# Shaping a nanobody against a TIGR00299 family protein

The target is a TIGR00299 family protein from Bacillota. Its site is mostly helical, with adjoining loops and a strand, and mixes hydrophobic side chains with charged ones.

Target sequence: MGKILYFDCLGGLSGDMTLGALLDLGVEKDIFIGELDKLNVEGFSLDINKKRKDGISATDVYVHIDENLVYPKRNLNDIINIIDESLISQRAKEIGKSIFILVAESEARVHGQPVEDIFFHEIGALDSIVDIMGASICIDLLDVDKVYASPIHLGTGFIECANGIIPIPAPATVEVLKDVPIYQTNIKTELVTPTGAAIIKTIAENFISMPKMTIKRVGYGSGKKNLPIKNLLRVIIGEEVVN

Starting nanobody: EVQLVESGGGLVQPGGSLRLSCAASGFTFGGNDFIHWVRRAPGKGEELVARITPRLGDTYYADSVKGRFTISADISKNTAYLQMNSLRVEDTAVYYCARATKPRGRPDSIRSITHWGQGTLVTVSS

Predicted structure:
């Protein structure tokens, strides 16, 4: 008999949606913030609010980065050192480092560069640290035996950015999701970010329909978009049914 | 095709030492790999003895072997090692090298292991 966490990724998957979903599921907010503080990184705060989105109660997380501070560029080794020097649990460190390695290796392959030449940009690095390490802390605190996810629902279309127009799903997202079952519908937006993809690729044992389980709790993480589908990440915790 | 080939087992007296080797092929140690030594004593289940993340050098040891066993990896030779010192009769077991690619479960869990070697017998006799 085992405790299962299931990610239902129909409505989107990002770092902040993952934090929202796991907090909504019942990770104690004050314990979570206390663990994040152990990272000893400056320049962020979290707005964590319960709200109703499309008729469903969900938790919305906004990672606020102080734009008045100056932040260093960080490569993978810099981030690994931050994690290693922190006082978070060994399990949270292991999960977080694995996620960052996946992101960095995927970016390296996309750009045709050695991983040591990949930099997480100033503000984006801090946002990624909060999202990835926050998710890692939550997974550790939930202390589940297995993580499963649905197949990953990818959007379509294009994103306009400073360096031109890139396709959806982003090149990094596609690279991360190699060997993961994916599908698309007619939703023309970025549903799954590279960070969201890397978190779930790292922690999920398999990508399947909901297993036989007794549901104990359900949590919803709110996305920020108004879409034809509900922009929500649903997570379900419960017990495996063994026949 | 992933393969893990153990060597270095044998008969040793209590208080003695052995060094086990695990030669890996079909993948390289530079990625998100976790390499384990797992043992199965006669009539017992599997016990995780030690684990290393070769890329990072992070290690884990079971309480029963802390201070006596050392896991290491040589990325250039794609080989992991288990140095076993101060051996005891209760260390008698078949020792397996094993691989995982995901950080699932508790540090002492073997649930994430997807590839196993054939095992090498270590006998500690008084």
């Amino acid at each position: 008999m085992g405790k299962i966490l299931y990610f239902d990724c129909l409505g989107g998957l990002s770092g902040d949606m993952t934090l929202g979903a796991l907090l909504d599921l019942g990770v104690e907010k004050d314990i979570f913030i206390g663990e994040l503080d152990k990272l000893n990184v400056e320049g962020f705060s979290l707005d964590i609010n319960k709200k109703r989105k499309d008729g469903i109660s969900a938790t919305d997380v906004y990672v606020h980065i102080d734009e008045n501070l100056v932040y260093p560029k960080r490569n993978l080794n810099d981030i690994i050192n931050i994690i290693d020097e922190s006082l978070i649990s060994q399990r949270a460190k292991e999960i977080g480092k694995s996620i960052f390695i996946l992101v960095a290796e995927s970016e390296a392959r996309v750009h045709g560069q050695p991983v040591e030449d990949i930099f997480f940009h100033e503000i984006g690095a801090l946002d990624s640290i909060v999202d990835i390490m926050g998710a890692s802390i939550c997974i550790d605190l939930l202390d589940v035996d297995k993580v499963y996810a649905s197949p990953i629902h990818l959007g379509t279309g294009f994103i306009e950015c400073a360096n031109g127009i890139i396709p959806i799903p982003a090149p990094a997202t596609v690279e991360v999701l190699k060997d993961v079952p994916i599908y698309q519908t007619n939703i023309k937006t970025e549903l799954v970010t590279p960070t969201g993809a890397a978190i779930i690729k790292t922690i999920a044992e398999n990508f399947i329909s909901m297993p036989k389980m007794t549901i104990k709790r359900v949590g919803y993480g709110s996305g920020k978009k108004n879409l034809p589908i509900k922009n929500l990440l649903r997570v379900i915790i419960g017990e495996e049914v063994v026949n | 095709e992933v393969q893990l080939v153990e060597s270095g087992g044998g008969l040793v007296q209590p208080g003695g030492s052995l060094r086990l080797s695990c030669a890996a092929s079909g993948f390289t140690f530079g990625g998100n790999d976790f390499i384990h030594w797992v043992r199965r004593a006669p009539g017992k289940g599997e016990e995780l003895v030690a684990r290393i993340t070769p890329r990072l050098g992070d290690t884990y040891y079971a309480d029963s072997v802390k201070g006596r066993f050392t896991i290491s990896a040589d990325i250039s030779k794609n080989t992991a090692y288990l140095q076993m010192n101060s051996l005891r009769v209760e260390d008698t077991a078949v020792y397996y090298c094993a691989r995982a690619t995901k950080p699932r479960g508790r540090p002492d869990s073997i649930r994430s292991i997807t590839h196993w070697g054939q095992g090498t017998l270590v006998t500690v006799s008084s």

Every structure and outcome here is computed rather than measured, with effects judged by comparing predicted interfaces. Numbering is sequential along each chain, and residues belong to the nanobody unless marked as the target's. Each variant is made from and compared with the template, the best design so far.

## CDR3 and the helical face

R104S with Q111 in place of R111 (R111Q), both in CDR3, ranks better and becomes the template. R104 gives up a salt bridge to target E205, while position 111 stops holding a positive charge against target K146. Both new residues only graze the surface, and N32 gains a hydrogen bond to target S98. Relief of repulsion may outweigh the lost bridge.

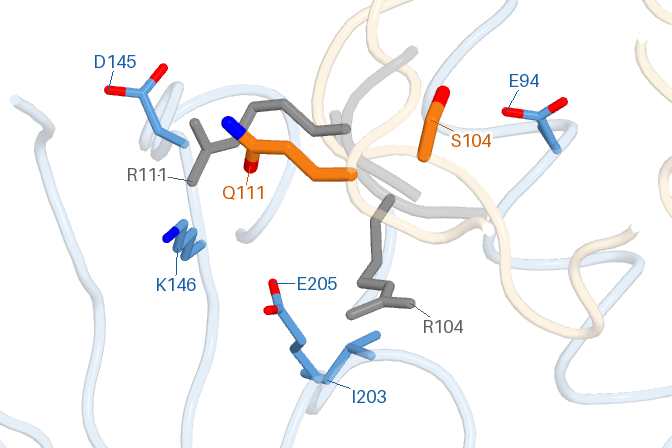
R104S and R111Q, old side chains gray and new ones orange, with target E94, K146 and E205 in blue. Only one of the repeated predictions is pictured each time, with dashes for its possible hydrogen bonds; a bond that most other predictions lack is treated as absent in the text.

P103A in CDR3 is predicted to be severely damaging. The proline rests against target E94, I95, S98 and T202, whereas the alanine variant cannot be placed reliably. The ring probably both fills space and stiffens the loop.

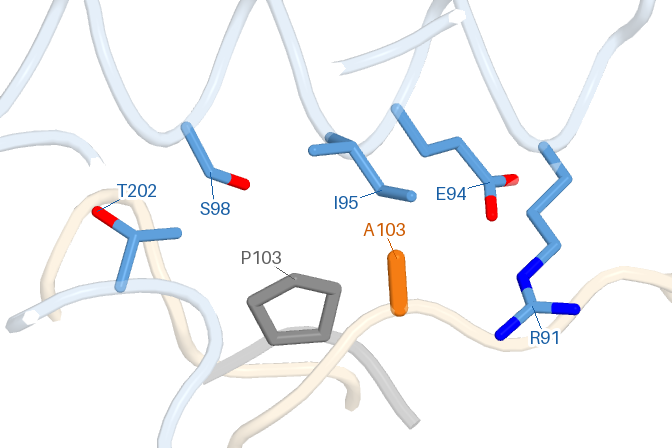
P103A with target E94, I95, S98 and T202.

Combining N32L in CDR1 with L56K in CDR2 ranks far worse. In the template, N32 hydrogen-bonds to target S98, including its backbone, and L56 lies against target I80, K97 and I101. The variant has no dependable binding mode. Leucine's side chain cannot make those bonds, and lysine may repel target K97, so either could be responsible.

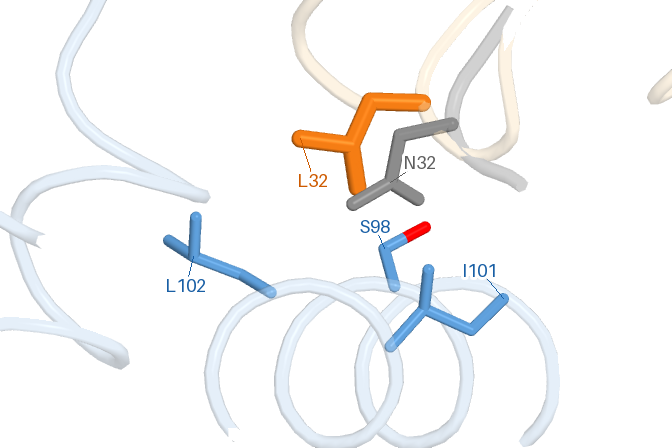
N32L with target S98, I101 and L102.

## CDR3 between helices, loop and strand

With G105M, the nanobody is expected to be a much stronger binder, and this becomes the template. Glycine offers only a backbone hydrogen bond to target R91. Methionine keeps it and reaches target I95, D145, V147 and I203, apparently filling a largely hydrophobic pocket.

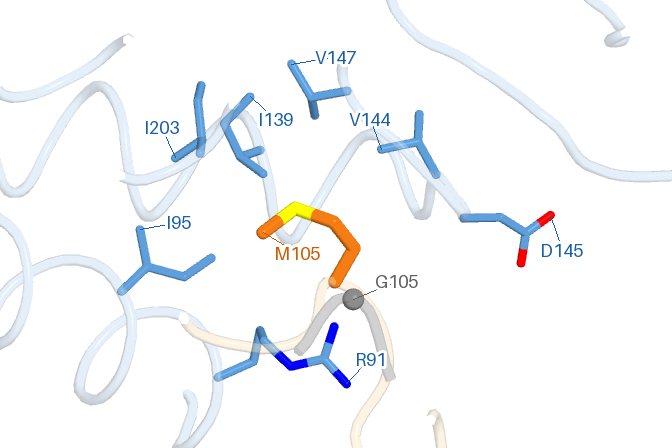
G105M with target R91, I95, V147 and I203.

Next door, R106Y is predicted to destabilize the complex. Arginine forms salt bridges with target D143 and D145 and bonds to the former's backbone. Tyrosine touches and hydrogen-bonds to target D145 alone. Although G31 gains a backbone bond to target E105, both M105 and R55 lose packing. This acidic loop seems to prefer a positive partner.

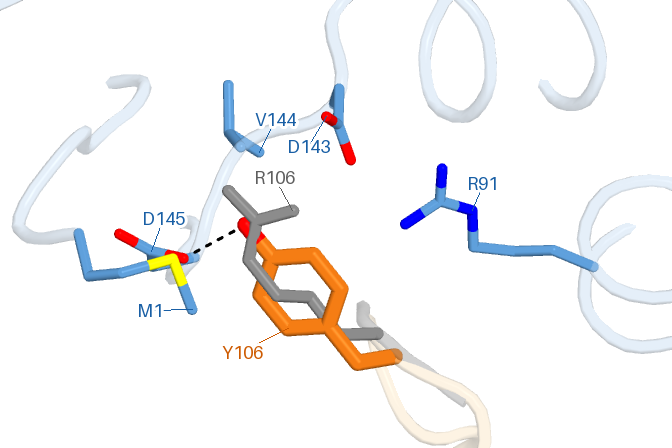
R106Y with target R91, D143 and D145.

N32K together with M105R is expected to reduce affinity sharply. No trustworthy pose emerges. The mutations replace both the amide that bonds to target S98 and the methionine in the pocket, where burying a charge would probably be costly.

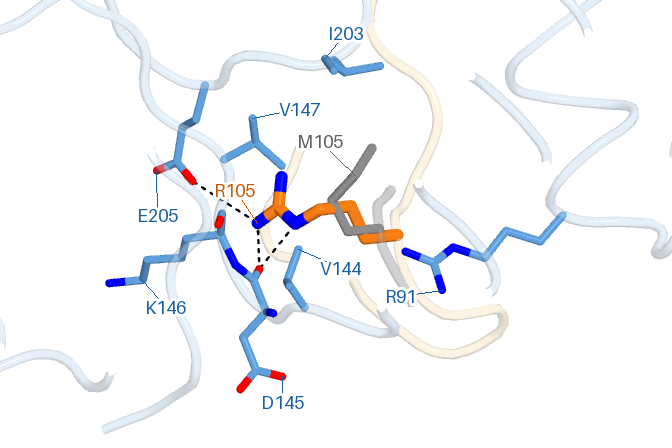
M105R with target V144, D145, V147 and I203.

## Polar contacts around the site

Paired with Q111S, N32K ranks worse. K32 stays against target I101 and forms a salt bridge with target E105, but loses the bonds to target S98. S111 draws back from target K146, and F34 leaves target E94. That this variant keeps a pose suggests M105R contributes to the previous, larger loss.

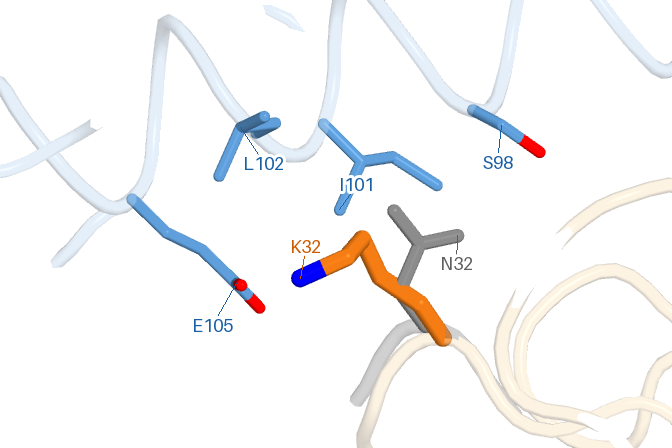
N32K with target S98, I101 and E105.

D58S in CDR2 plus Q111S is predicted to be tolerated without gain, so the template stays. Removing the aspartate ends both a salt bridge to target K97 and a like-charge approach to target D84. S111 bonds to target E205 and R55 to target N77, while R51 and R55 lose their salt bridges. These changes plausibly cancel.

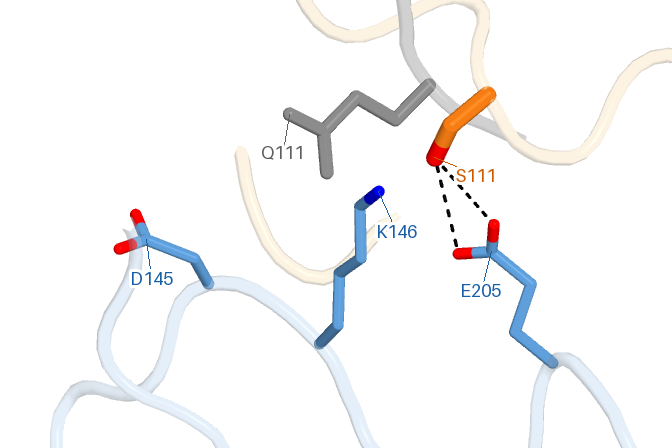
Q111S with target D145, K146 and E205.

R106K leaves the ranking essentially unchanged and is not kept. Lysine loses the bond to the backbone of target D143 but still bridges both aspartates. Set beside the tyrosine result, this suggests that charge matters more here than arginine's exact shape.

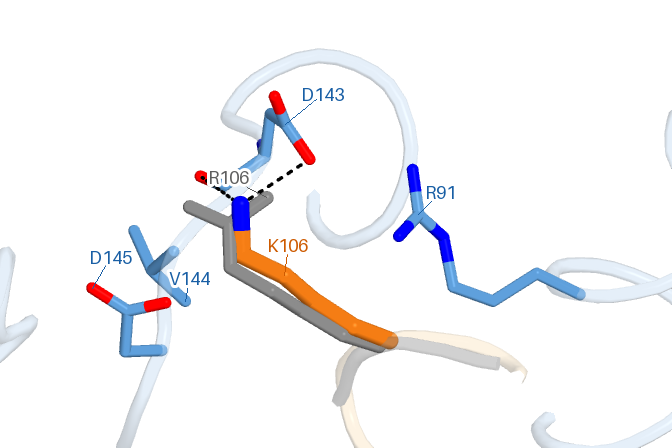
R106K with target D143 and D145.

## Along the helix

G31L in CDR1 and P107L in CDR3 are together expected to enhance affinity, and both enter the template. L31 meets target I101, where glycine has no lasting contact. L107 keeps proline's contact with target R91 and adds target Q90, to which T59 gains a backbone hydrogen bond. F34 and R55 lose contacts, but the surface covered by the leucines may more than compensate.

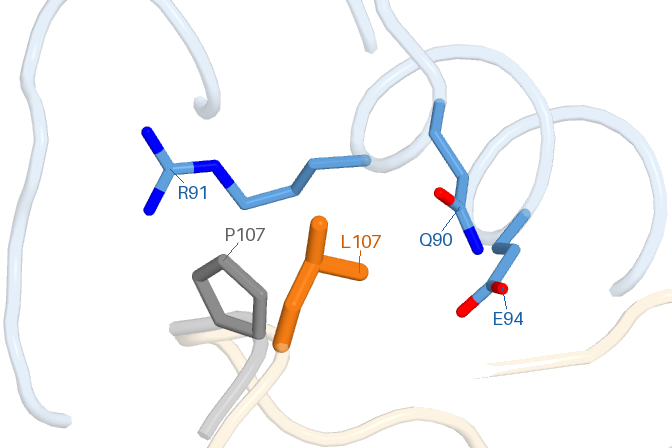
P107L with target Q90, R91 and E94.

A variant carrying R51N in CDR2 and L107N ranks about level with the template and is set aside. The salt bridge from R51 to target E94 disappears, N107 only skims target R91, and T59 loses its bond. Q111 gains a bond to the backbone of target D145, but the contacts do not readily explain why the losses cost so little.

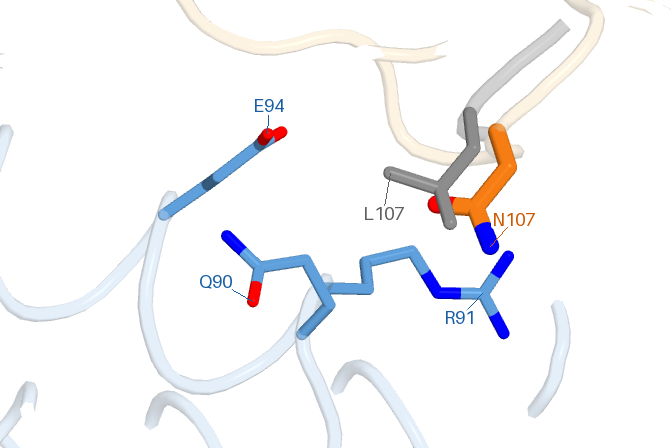
L107N with target Q90, R91 and E94.

## The middle of CDR3

P103F with M105A is predicted to destabilize the complex greatly. Phenylalanine touches target R91 and I95 but abandons proline's contacts with target S98 and T202. Alanine retains only the backbone bond to target R91, vacating the pocket, and N32 loses its bond to the backbone of target S98. Both mutations may contribute.

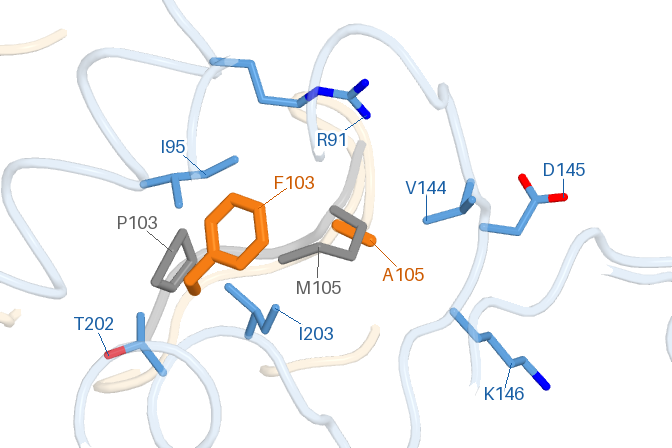
P103F and M105A with target R91, I95, T202 and I203.

On its own, P103T is expected to give a weaker binder. Threonine still meets target I95 and S98 but no longer target T202. As with alanine, the likely explanation is that it cannot reproduce proline's shape and backbone restraint.

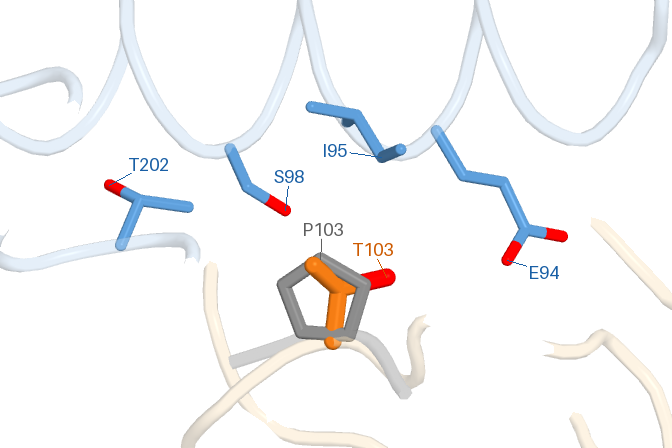
P103T with target I95, S98 and T202.

The CDR3 pair T101V and M105I is predicted to be neutral and is not adopted. Neither residue at 101 engages the target consistently. Isoleucine keeps the backbone bond and contacts with target V144, V147 and I203, exchanging target I95, D145 and K146 for I139. The pocket seems to accept more than one hydrophobic shape.

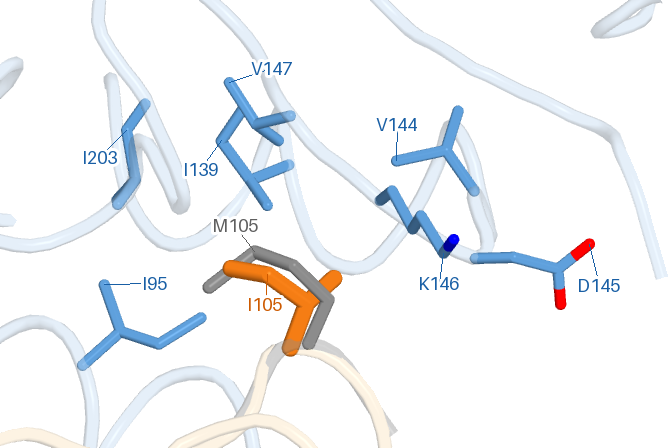
M105I with target I139, V144, V147 and I203.

## The pocket and the edges of the site

L31Y alongside Q111S ranks much the same, leaving the template in place. Tyrosine preserves the contact with target I101, reaches target V115 and hydrogen-bonds to target E116, while position 111 remains marginal. Extra contacts need not bring a benefit, perhaps because water competes for them at an edge.

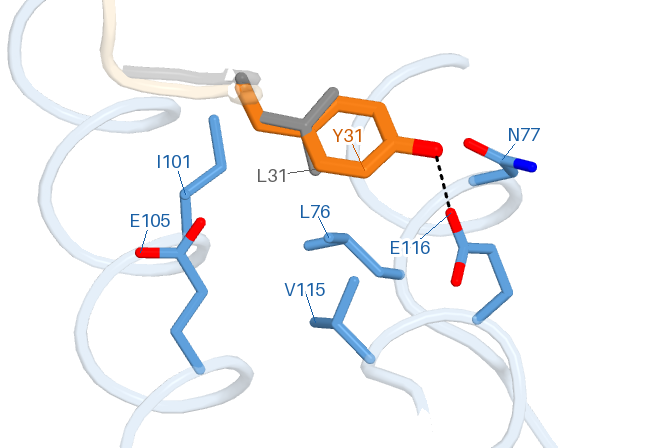
L31Y with target I101, V115 and E116.

Together, M105V and R106K are expected to leave affinity about where it is, and neither is carried forward. Valine covers less than methionine but reaches target I139, K146, V147 and I203. Lysine bridges to target D145, though no longer to target D143. A hydrophobic residue followed by a positive one appears sufficient.

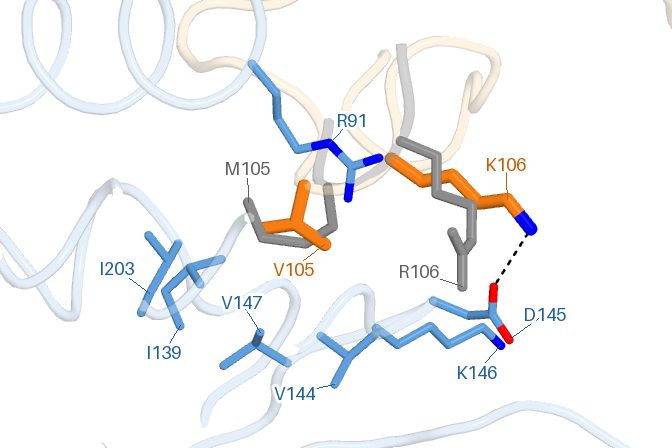
M105V and R106K with target I139, D145, V147 and I203.

L107K combined with Q111W is predicted to be damaging. Lysine largely withdraws from target Q90 and R91, possibly repelled by the arginine. T59 loses its bond to target Q90, and M105 its contact with target D145. Tryptophan settles against target E205, which glutamine only brushes, but its own effect cannot be separated.

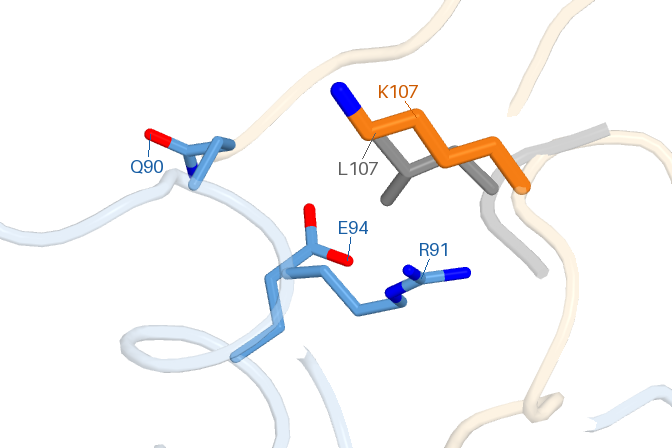
L107K with target Q90, R91 and E94.

## The whole interface

The best design carries G31L, R104S, G105M, P107L and R111Q. It ranks far better than the start, and its interface is predicted with confidence.

Final sequence: EVQLVESGGGLVQPGGSLRLSCAASGFTFGLNDFIHWVRRAPGKGEELVARITPRLGDTYYADSVKGRFTISADISKNTAYLQMNSLRVEDTAVYYCARATKPSMRLDSIQSITHWGQGTLVTVSS

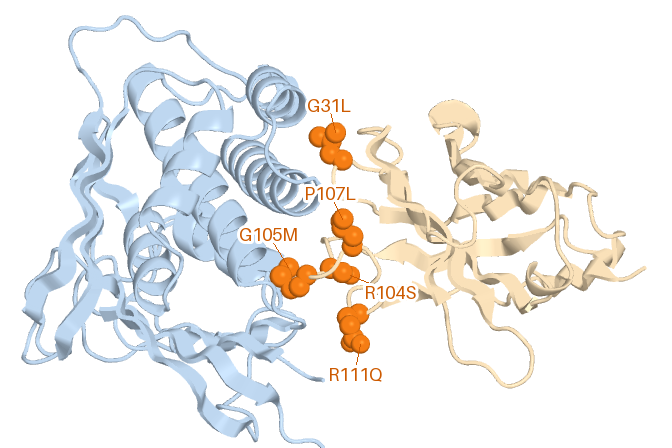
The final complex, with the target pale blue, the nanobody pale orange and side chains that differ from the start as orange spheres.

The predictions favor a CDR3 with proline at 103 against the target's helices, a hydrophobic side chain at 105 reaching target V147 and I203, and arginine or lysine at 106 facing target D143 and D145. Methionine at 105 gives the clearest single gain, with isoleucine and valine comparable in the pairs tried. On the less direct evidence of double mutations, they also favor asparagine at 32 for bonding to target S98, leucine or tyrosine at 31 against target I101, and uncharged residues at 107 and 111, such as leucine and glutamine respectively.

They argue against replacing P103, leaving the pocket at 105 empty, or trading the charge at 106 for tyrosine. More tentatively, they discourage placing a positive side chain at 32, 56, 105, 107 or 111.